Q: The target is a bacterial addiction module toxin of the RelE/StbE family, with this sequence: MKYNVELSDRFKREFKKLDKYTQKIIRSWIDKNLVGTENPRQYGKGLTANRSGQWRYRIGDYRLICQIEDSELIILALSVGHRR

The starting nanobody, numbered sequentially along its chain, is: QVQLVESGGGSVQAGGSLRLSCAASGKTELINYLGWFRQAPGKEREGVAALQTFDGKTYYADSVKGRFTVSLDNAKNTVYLQMNSLKPEDTALYYCAALESFRPDRLNPSIYDYWGQGTQVTVSA

Computed backbone of the complex, before any changes:
Amino acid sequence: MKYNVELSDRFKREFKKLDKYTQKIIRSWIDKNLVGTENPRQYGKGLTANRSGQWRYRIGDYRLICQIEDSELIILALSVGHRR
Amino acid sequence: QVQLVESGGGSVQAGGSLRLSCAASGKTELINYLGWFRQAPGKEREGVAALQTFDGKTYYADSVKGRFTVSLDNAKNTVYLQMNSLKPEDTALYYCAALESFRPDRLNPSIYDYWGQGTQVTVSA
């Protein structure tokens, strides 16, 4: 079972604000590690408590927050930004 | 809102070459894949070639491997399809398409968001 990656409107707005070099890094990471994956939780860490169901990935100095929807085999990218 | 405009179609004898162009305009910053598709009369639209904008990786249908080359000019936001050793079965309406999402099935026409109007390629025996 292979997952697809979908992009939320929030993710798209945040992604557009990043410089092109950072955008390329994040796109390449998503393509290599998430697109068509059979194990979306192989990397990253689940968010605890009030953010149940969300998964955080570290991409250099940036974080990618996703909602993993196992019934639909979708990794929904919710937000991206600097890890500070 | 992405607009795609194809050009470079025409008639050529078998064994000849053509180069198709597809100029992309509008909000192109989120496009991850650019692809070429074709549809012959009475047939379903099929994938020909695709290119990932962020790393340049390419994908080809088995029927065109070794004969067709897809490439991207980032400065012009223009994707090209160089078609060599053309055969009569390559005759079709060729479409450019773009996708903002990520998908493993990059040559599947049903996943693409934006489409051009098409350019006719006719290959005579």
């Amino acid at each position: 079972m292979k997952y697809n990656v979908e992009l939320s409107d929030r993710f798209k707005r945040e992604f557009k604000k990043l410089d092109k070099y950072t955008q390329k890094i994040i796109r390449s990471w998503i393509d290599k590690n998430l697109v068509g994956t059979e194990n979306p939780r192989q990397y990253g860490k689940g968010l605890t408590a009030n953010r149940s169901g969300q998964w955080r990935y570290r991409i250099g100095d940036y974080r990618l927050i996703c909602q993993i929807e196992d019934s639909e085999l979708i990794i929904l990218a919710l937000s991206v930004g600097h890890r500070r | 809102q992405v607009q795609l405009v194809e050009s470079g179609g025409g008639s050529v004898q078998a064994g000849g070459s053509l180069r198709l162009s597809c100029a992309a305009s509008g909000k192109t910053e989120l496009i991850n894949y650019l692809g070429w598709f074709r549809q012959a009369p009475g047939k379903e639209r099929e994938g020909v070639a695709a290119l990932q904008t962020f790393d340049g990786k390419t994908y080809y249908a088995d029927s065109v491997k070794g004969r067709f080359t897809v490439s991207l000019d980032n400065a012009k936001n223009t994707v090209y399809l160089q078609m060599n050793s053309l055969k009569p079965e390559d005759t079709a309406l060729y479409y450019c398409a773009a996708l903002e999402s990520f998908r493993p099935d990059r040559l599947n026409p049903s996943i693409y968001d934006y489409w051009g109007q098409g350019t006719q390629v006719t290959v005579s025996a």

A: All structures here are computed, and every effect on binding comes from a calculation, not an experiment.

Q: What does p.Leu30Gln do in the nanobody's CDR1?

A: It is predicted to destabilize the complex. Leu30 rests against the target's Lys12, Phe15 and Lys16, whereas the glutamine variant cannot be placed reliably. An aromatic ring and the hydrocarbon stems of lysines probably suit leucine better than a polar amide. The starting design remains the incumbent.

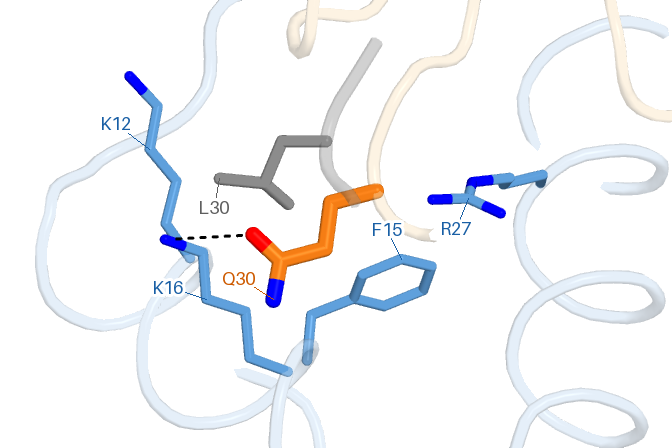
The p.Leu30Gln site with target Lys12, Phe15, Lys16 and Arg27, showing the old side chain in gray, the new in orange and target residues in blue. Only one of the repeated predictions is pictured each time, with dashes for its possible hydrogen bonds; the text counts only contacts that most of the models share.

Q: And p.Phe54Trp, in CDR2?

A: Predicted affinity increases, and this variant becomes the incumbent. Phe54 lies against Arg27, Ser28 and Asp31 on a target helix. Tryptophan keeps those contacts, reaches Lys24 and forms a hydrogen bond with Ser28, so its broader ring and indole NH may both help. The binder's Glu29 also gains a hydrogen bond to target Gln23.

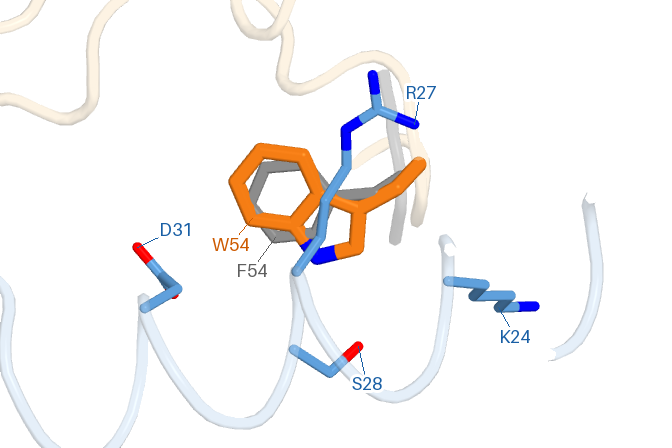
The p.Phe54Trp mutation beside target Lys24, Arg27, Ser28 and Asp31.

Q: How does p.Asn32Ser fare in CDR1?

A: Predicted affinity decreases. Asn32 hydrogen-bonds to the target's Arg27, which serine only grazes, presumably because it is too short. The binder's Trp54 also loses contact with target Lys24, and its Glu29 with Gln23. Asparagine stays.

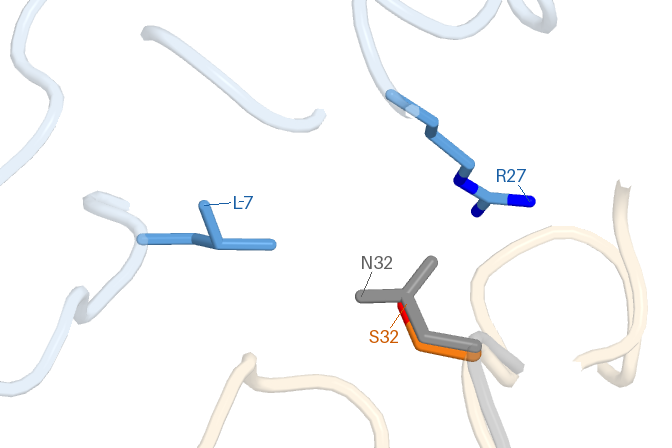
The p.Asn32Ser mutation with target Leu7 and Arg27.

Q: What happens with p.Phe102Ile in CDR3?

A: It is predicted to destabilize the complex severely. Phe102 nestles among the target's Val5, Leu7, Arg27, Ile30 and Val35, a largely hydrophobic patch where strand meets helix. The variant has no dependable binding pose. Isoleucine is hydrophobic too, but probably cannot fill the space as a flat ring does.

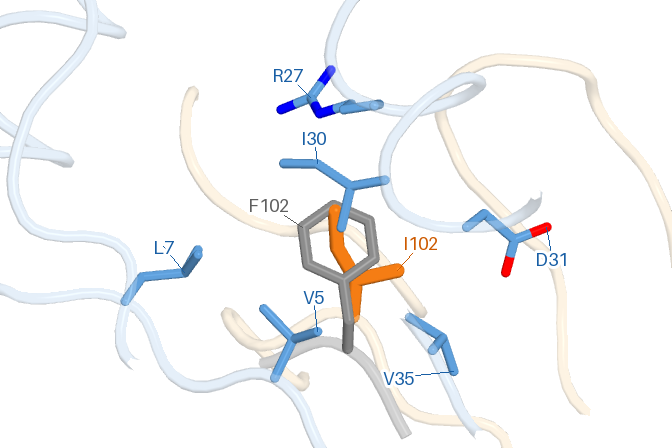
The p.Phe102Ile mutation among target Val5, Leu7, Arg27, Ile30, Asp31 and Val35.

Q: What about p.Trp54Gln in CDR2?

A: Predicted affinity decreases sharply, and Trp54 stays. The ring's packing along the target helix and its hydrogen bond to Ser28 give way to an uncertain arrangement. Glutamine can donate hydrogen bonds, so the result suggests that the broad aromatic surface is what matters most here.

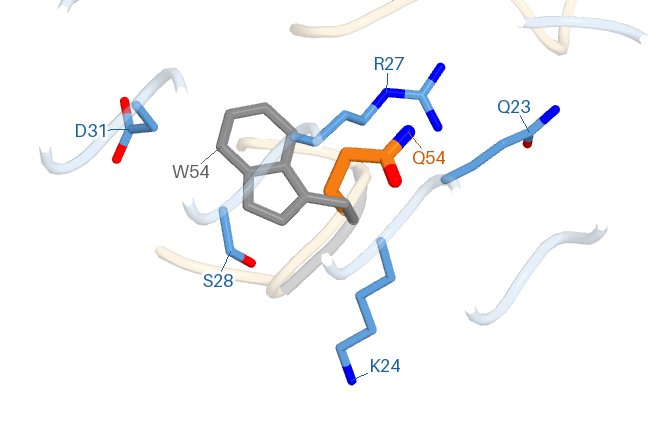
The p.Trp54Gln variant laid onto the earlier design's pose, with target Gln23, Lys24, Arg27, Ser28 and Asp31.

Q: What comes of p.Phe102Tyr?

A: A large decrease in predicted affinity. Tyrosine adds only a hydroxyl, yet no reliable pose emerges. The hydrophobic patch that holds Phe102 may lack room or a partner for that polar group. Together with isoleucine, this points to a need for both the right shape and a nonpolar tip.

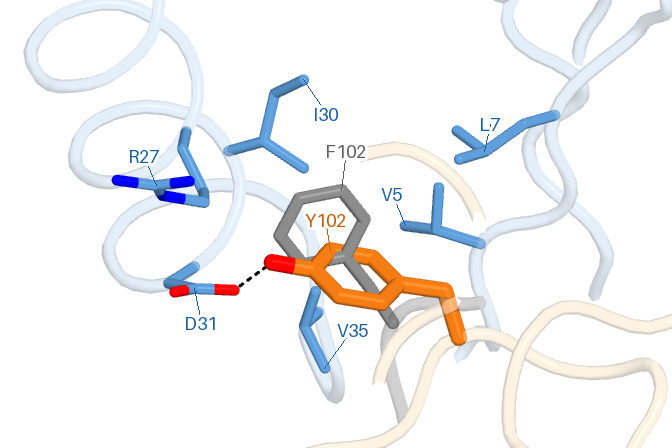
The p.Phe102Tyr mutation with target Val5, Leu7, Arg27, Ile30, Asp31 and Val35.

Q: How does p.Leu30Ile compare with the incumbent?

A: It is predicted to destabilize the complex. In the incumbent, Leu30 touches target Lys12 and Lys16, while isoleucine keeps only Lys12. The binder's Glu29 trades its hydrogen bond to Gln23 for a salt bridge with Lys16, and Phe102 gains a backbone hydrogen bond to target Val5, but the balance is unfavorable. Branching nearer the backbone may fit less well, so leucine's shape seems to count along with its hydrophobicity.

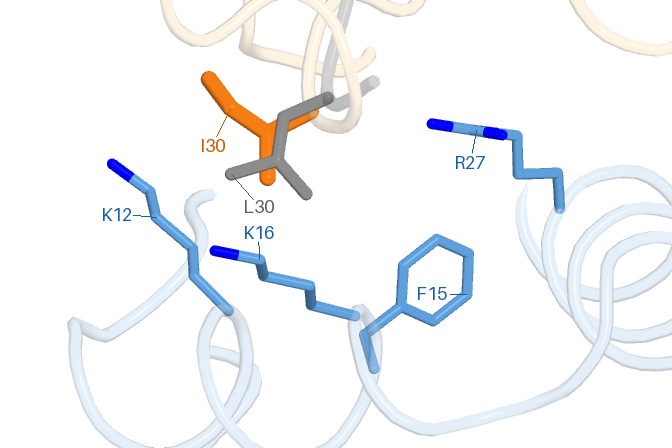
The p.Leu30Ile mutation with target Lys12, Phe15, Lys16 and Arg27.

Q: And p.Asn32Asp in CDR1?

A: Predicted affinity decreases steeply. Aspartate might seem a natural partner for the target's Arg27, which Asn32 hydrogen-bonds to, but the variant has no trustworthy pose. The contacts do not explain this. Perhaps the charge is costly to bury, or the amide helps shape the loop.

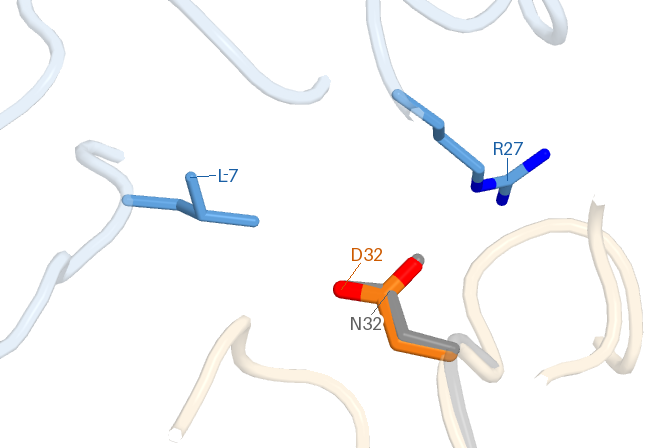
The p.Asn32Asp variant laid onto the earlier design's pose, with target Leu7 and Arg27.

Q: What is the effect of p.Arg106Gly in CDR3?

A: The mutation is predicted to destabilize the complex. Arg106 forms a salt bridge with target Asp31, and glycine makes no lasting contact. The binder's Asp55 now sits near Asp31, pairing like charges, while its Trp54 and Glu29 lose touch with Lys24 and Gln23, respectively. Arginine probably helps by offsetting the negative charge here.

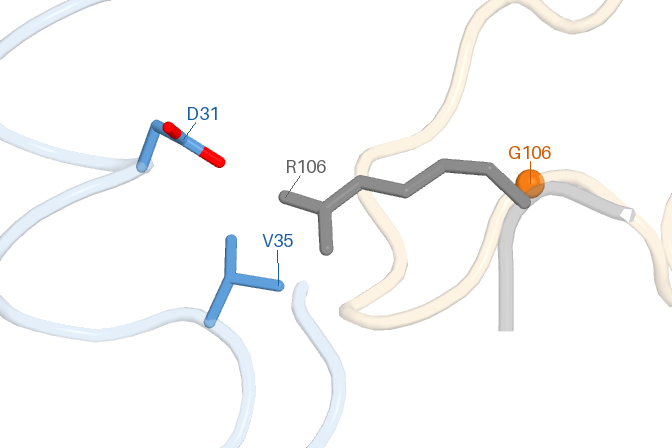
The p.Arg106Gly mutation with target Asp31 and Val35.

Q: And p.Arg106Glu, at the same position?

A: Predicted affinity decreases, so Arg106 stays. Glutamate cannot replace the salt bridge to target Asp31 and finds no steady partner. The binder's Glu29 switches from Gln23 to a salt bridge with Lys16. Since glycine also loses ground, the missing positive charge is a simpler explanation than repulsion alone.

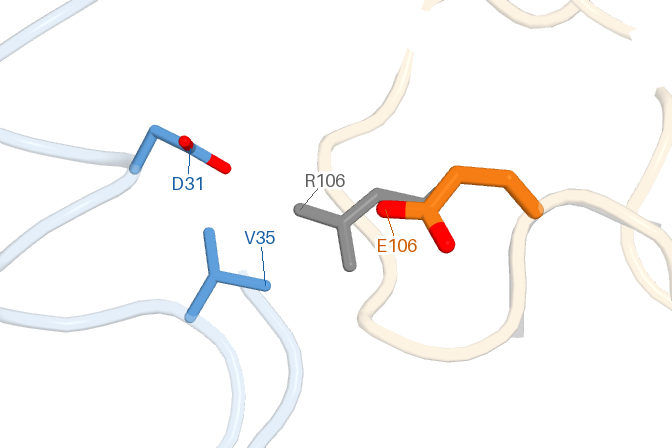
The p.Arg106Glu mutation with target Asp31 and Val35.

Q: What does p.Tyr33Gln do in CDR1?

A: It is predicted to destabilize the complex. Tyr33 merely brushes target Asp31, glutamine makes no persistent contact, and the binder's Glu29 loses its hydrogen bond to Gln23. Such light contact explains little, though the ring may support neighboring binder loops.

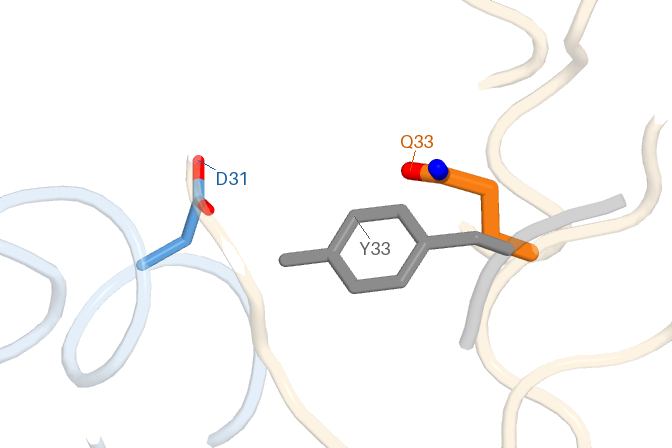
The p.Tyr33Gln mutation with target Asp31.

Q: How about p.Asn32Tyr?

A: Predicted affinity decreases greatly. Asn32's hydrogen bond to target Arg27 gives way to a complex with no well-defined pose, perhaps because the ring crowds the site. With serine and aspartate also faring worse, this position appears to favor a compact, neutral amide.

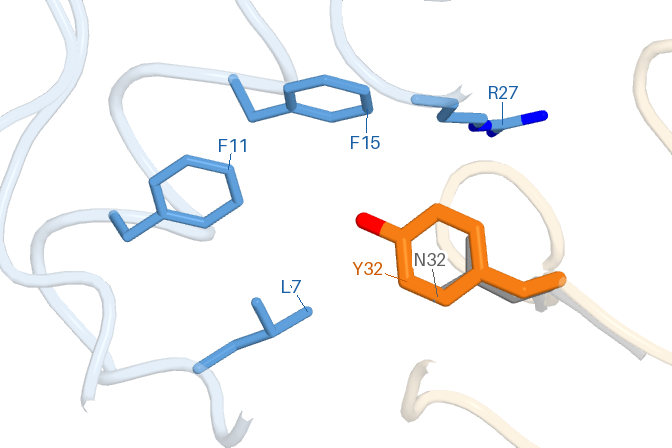
The p.Asn32Tyr mutation with target Leu7, Phe11, Phe15 and Arg27.

Q: What follows from p.Arg103Tyr in CDR3?

A: It is predicted to stabilize the complex and joins Trp54 in the new incumbent. Both arginine and tyrosine lie against Asn4 on a target strand, so the differences appear next door. The binder's Phe102 gains a backbone-to-backbone hydrogen bond with Val5, and its Pro104 now touches Asn4. Tyrosine may help seat the loop along the strand.

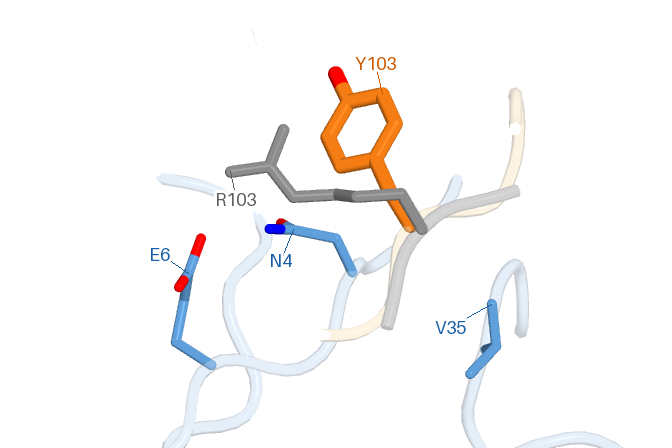
The p.Arg103Tyr mutation with target Asn4, Glu6 and Val35.

Q: And p.Gln52Tyr, in CDR2?

A: It is predicted to destabilize the complex strongly. Gln52 has only marginal contact with target Asp31, and the tyrosine variant cannot be positioned with confidence. Losing so faint a contact hardly accounts for that, but a bulky ring could crowd the approach to the helix. Glutamine stays.

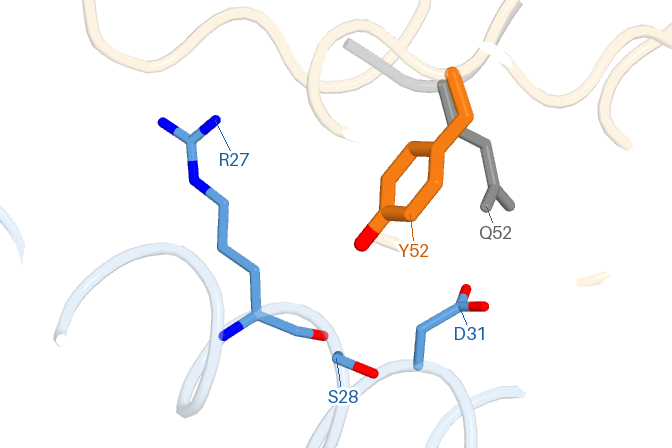
The p.Gln52Tyr mutation with target Arg27, Ser28 and Asp31.

Q: How does p.Tyr33Arg fare?

A: Predicted affinity decreases. In this incumbent Tyr33 skims target Asp31 and Val35, and arginine settles on neither, despite Asp31's opposite charge. The binder's Tyr103 gains packing and a hydrogen bond with Glu6, but its Trp54 loses packing against Ser28. As with glutamine, the loss may reflect a supporting role for the ring.

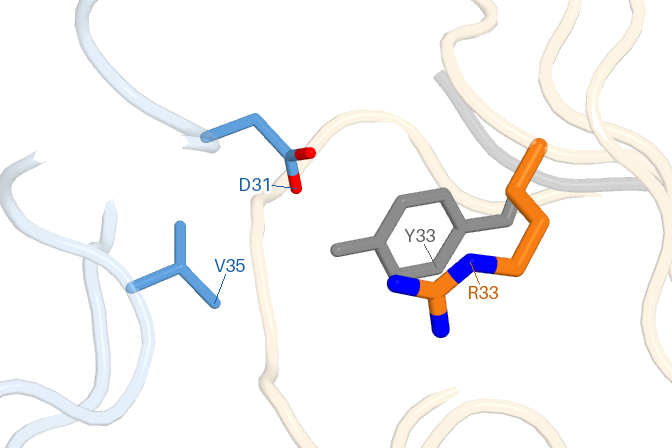
The p.Tyr33Arg mutation with target Asp31 and Val35.

Q: What about p.Phe102Val?

A: The decrease in predicted affinity is large. Phe102 now combines its hydrophobic packing with the backbone hydrogen bond to target Val5, whereas the valine variant has no credible pose. Valine probably leaves much of the patch uncovered. Neither smaller branched side chains nor tyrosine can stand in for phenylalanine.

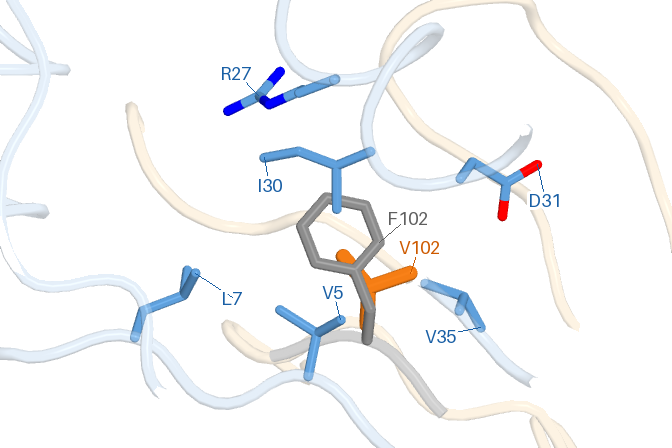
The p.Phe102Val mutation with target Val5, Leu7, Arg27, Ile30, Asp31 and Val35.

Q: What happens with p.Pro104Ser in CDR3?

A: Predicted affinity increases greatly, and the mutation is carried forward with Trp54 and Tyr103. Pro104 packs against target Asn4, Val35 and Gly36. Serine gives that up for a hydrogen bond to Asn4 involving the backbone, and the binder's Tyr103 gains packing and a hydrogen bond with Glu6. Proline has no backbone NH and restricts the chain, so replacing it may let the loop follow the strand more closely. The gain comes despite binder Glu29 and Leu30 losing contact with Gln23 and Phe15, respectively.

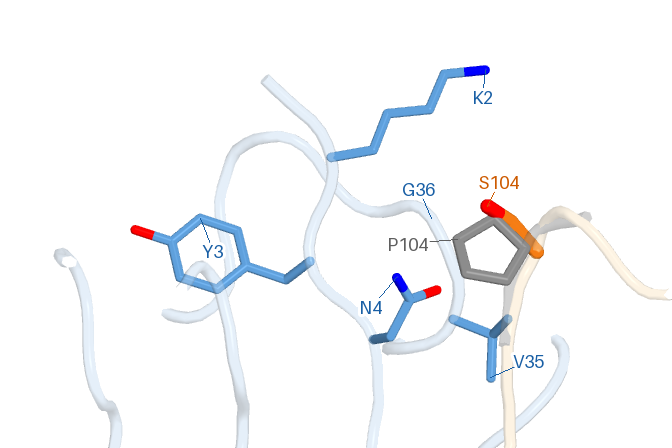
The p.Pro104Ser mutation with target Lys2, Tyr3, Asn4, Val35 and Gly36.

Q: And p.Ser101Tyr, in the same loop?

A: Predicted affinity is essentially unchanged, and the incumbent stands. Ser101 touches and hydrogen-bonds to target Glu6. Tyrosine loses that bond but packs against both Glu6 and Leu7, so the added surface may roughly repay the loss.

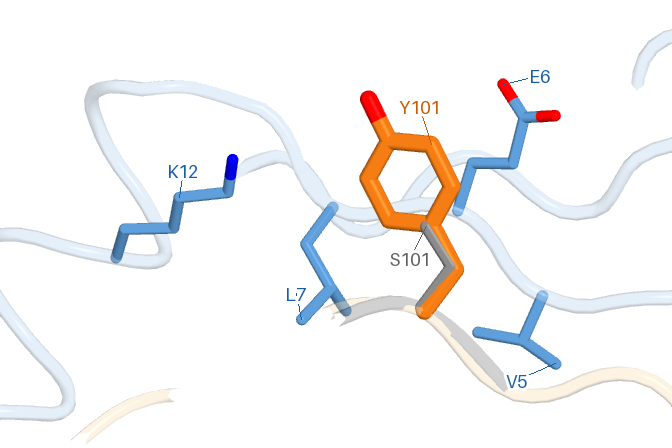
The p.Ser101Tyr mutation with target Val5, Glu6, Leu7 and Lys12.

Q: Which design is best overall?

A: The one carrying p.Phe54Trp+p.Arg103Tyr+p.Pro104Ser. Its predicted affinity is far above that of the start, and its interface is modelled with confidence.

Its sequence is: QVQLVESGGGSVQAGGSLRLSCAASGKTELINYLGWFRQAPGKEREGVAALQTWDGKTYYADSVKGRFTVSLDNAKNTVYLQMNSLKPEDTALYYCAALESFYSDRLNPSIYDYWGQGTQVTVSA

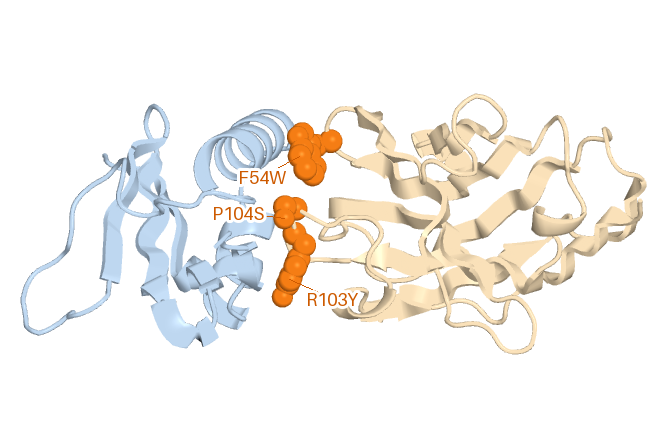
The whole final complex, with the target pale blue, the binder pale orange and side chains that differ from the start as orange spheres.

Q: What does this target want from a binder?

A: The predictions favor two aromatic anchors: Phe102 in the hydrophobic patch around target Val5, Leu7, Ile30 and Val35, and Trp54 along the helix from Lys24 to Asp31. They also favor a CDR3 that hydrogen-bonds along the target strand, with Phe102's backbone meeting Val5, Tyr103 meeting Glu6 and Ser104 meeting Asn4. Position 101 accepts serine or tyrosine.

Around these, the binder does best with Leu30 against the target's Lys12 and Lys16, Asn32 bonded to Arg27, and a positive Arg106 opposite Asp31. Its Glu29 also contacts Lys16 and Arg27, and its Glu100 pairs with Lys12, though neither is varied here.

The predictions argue against smaller or hydroxyl-bearing replacements at binder position 102, glutamine at 54, tyrosine at 32 or 52, and proline at 104. Tyr33 is worth keeping despite its light contact, and an opposite charge nearby is no guarantee of a gain, as aspartate at 32 and arginine at 33 suggest.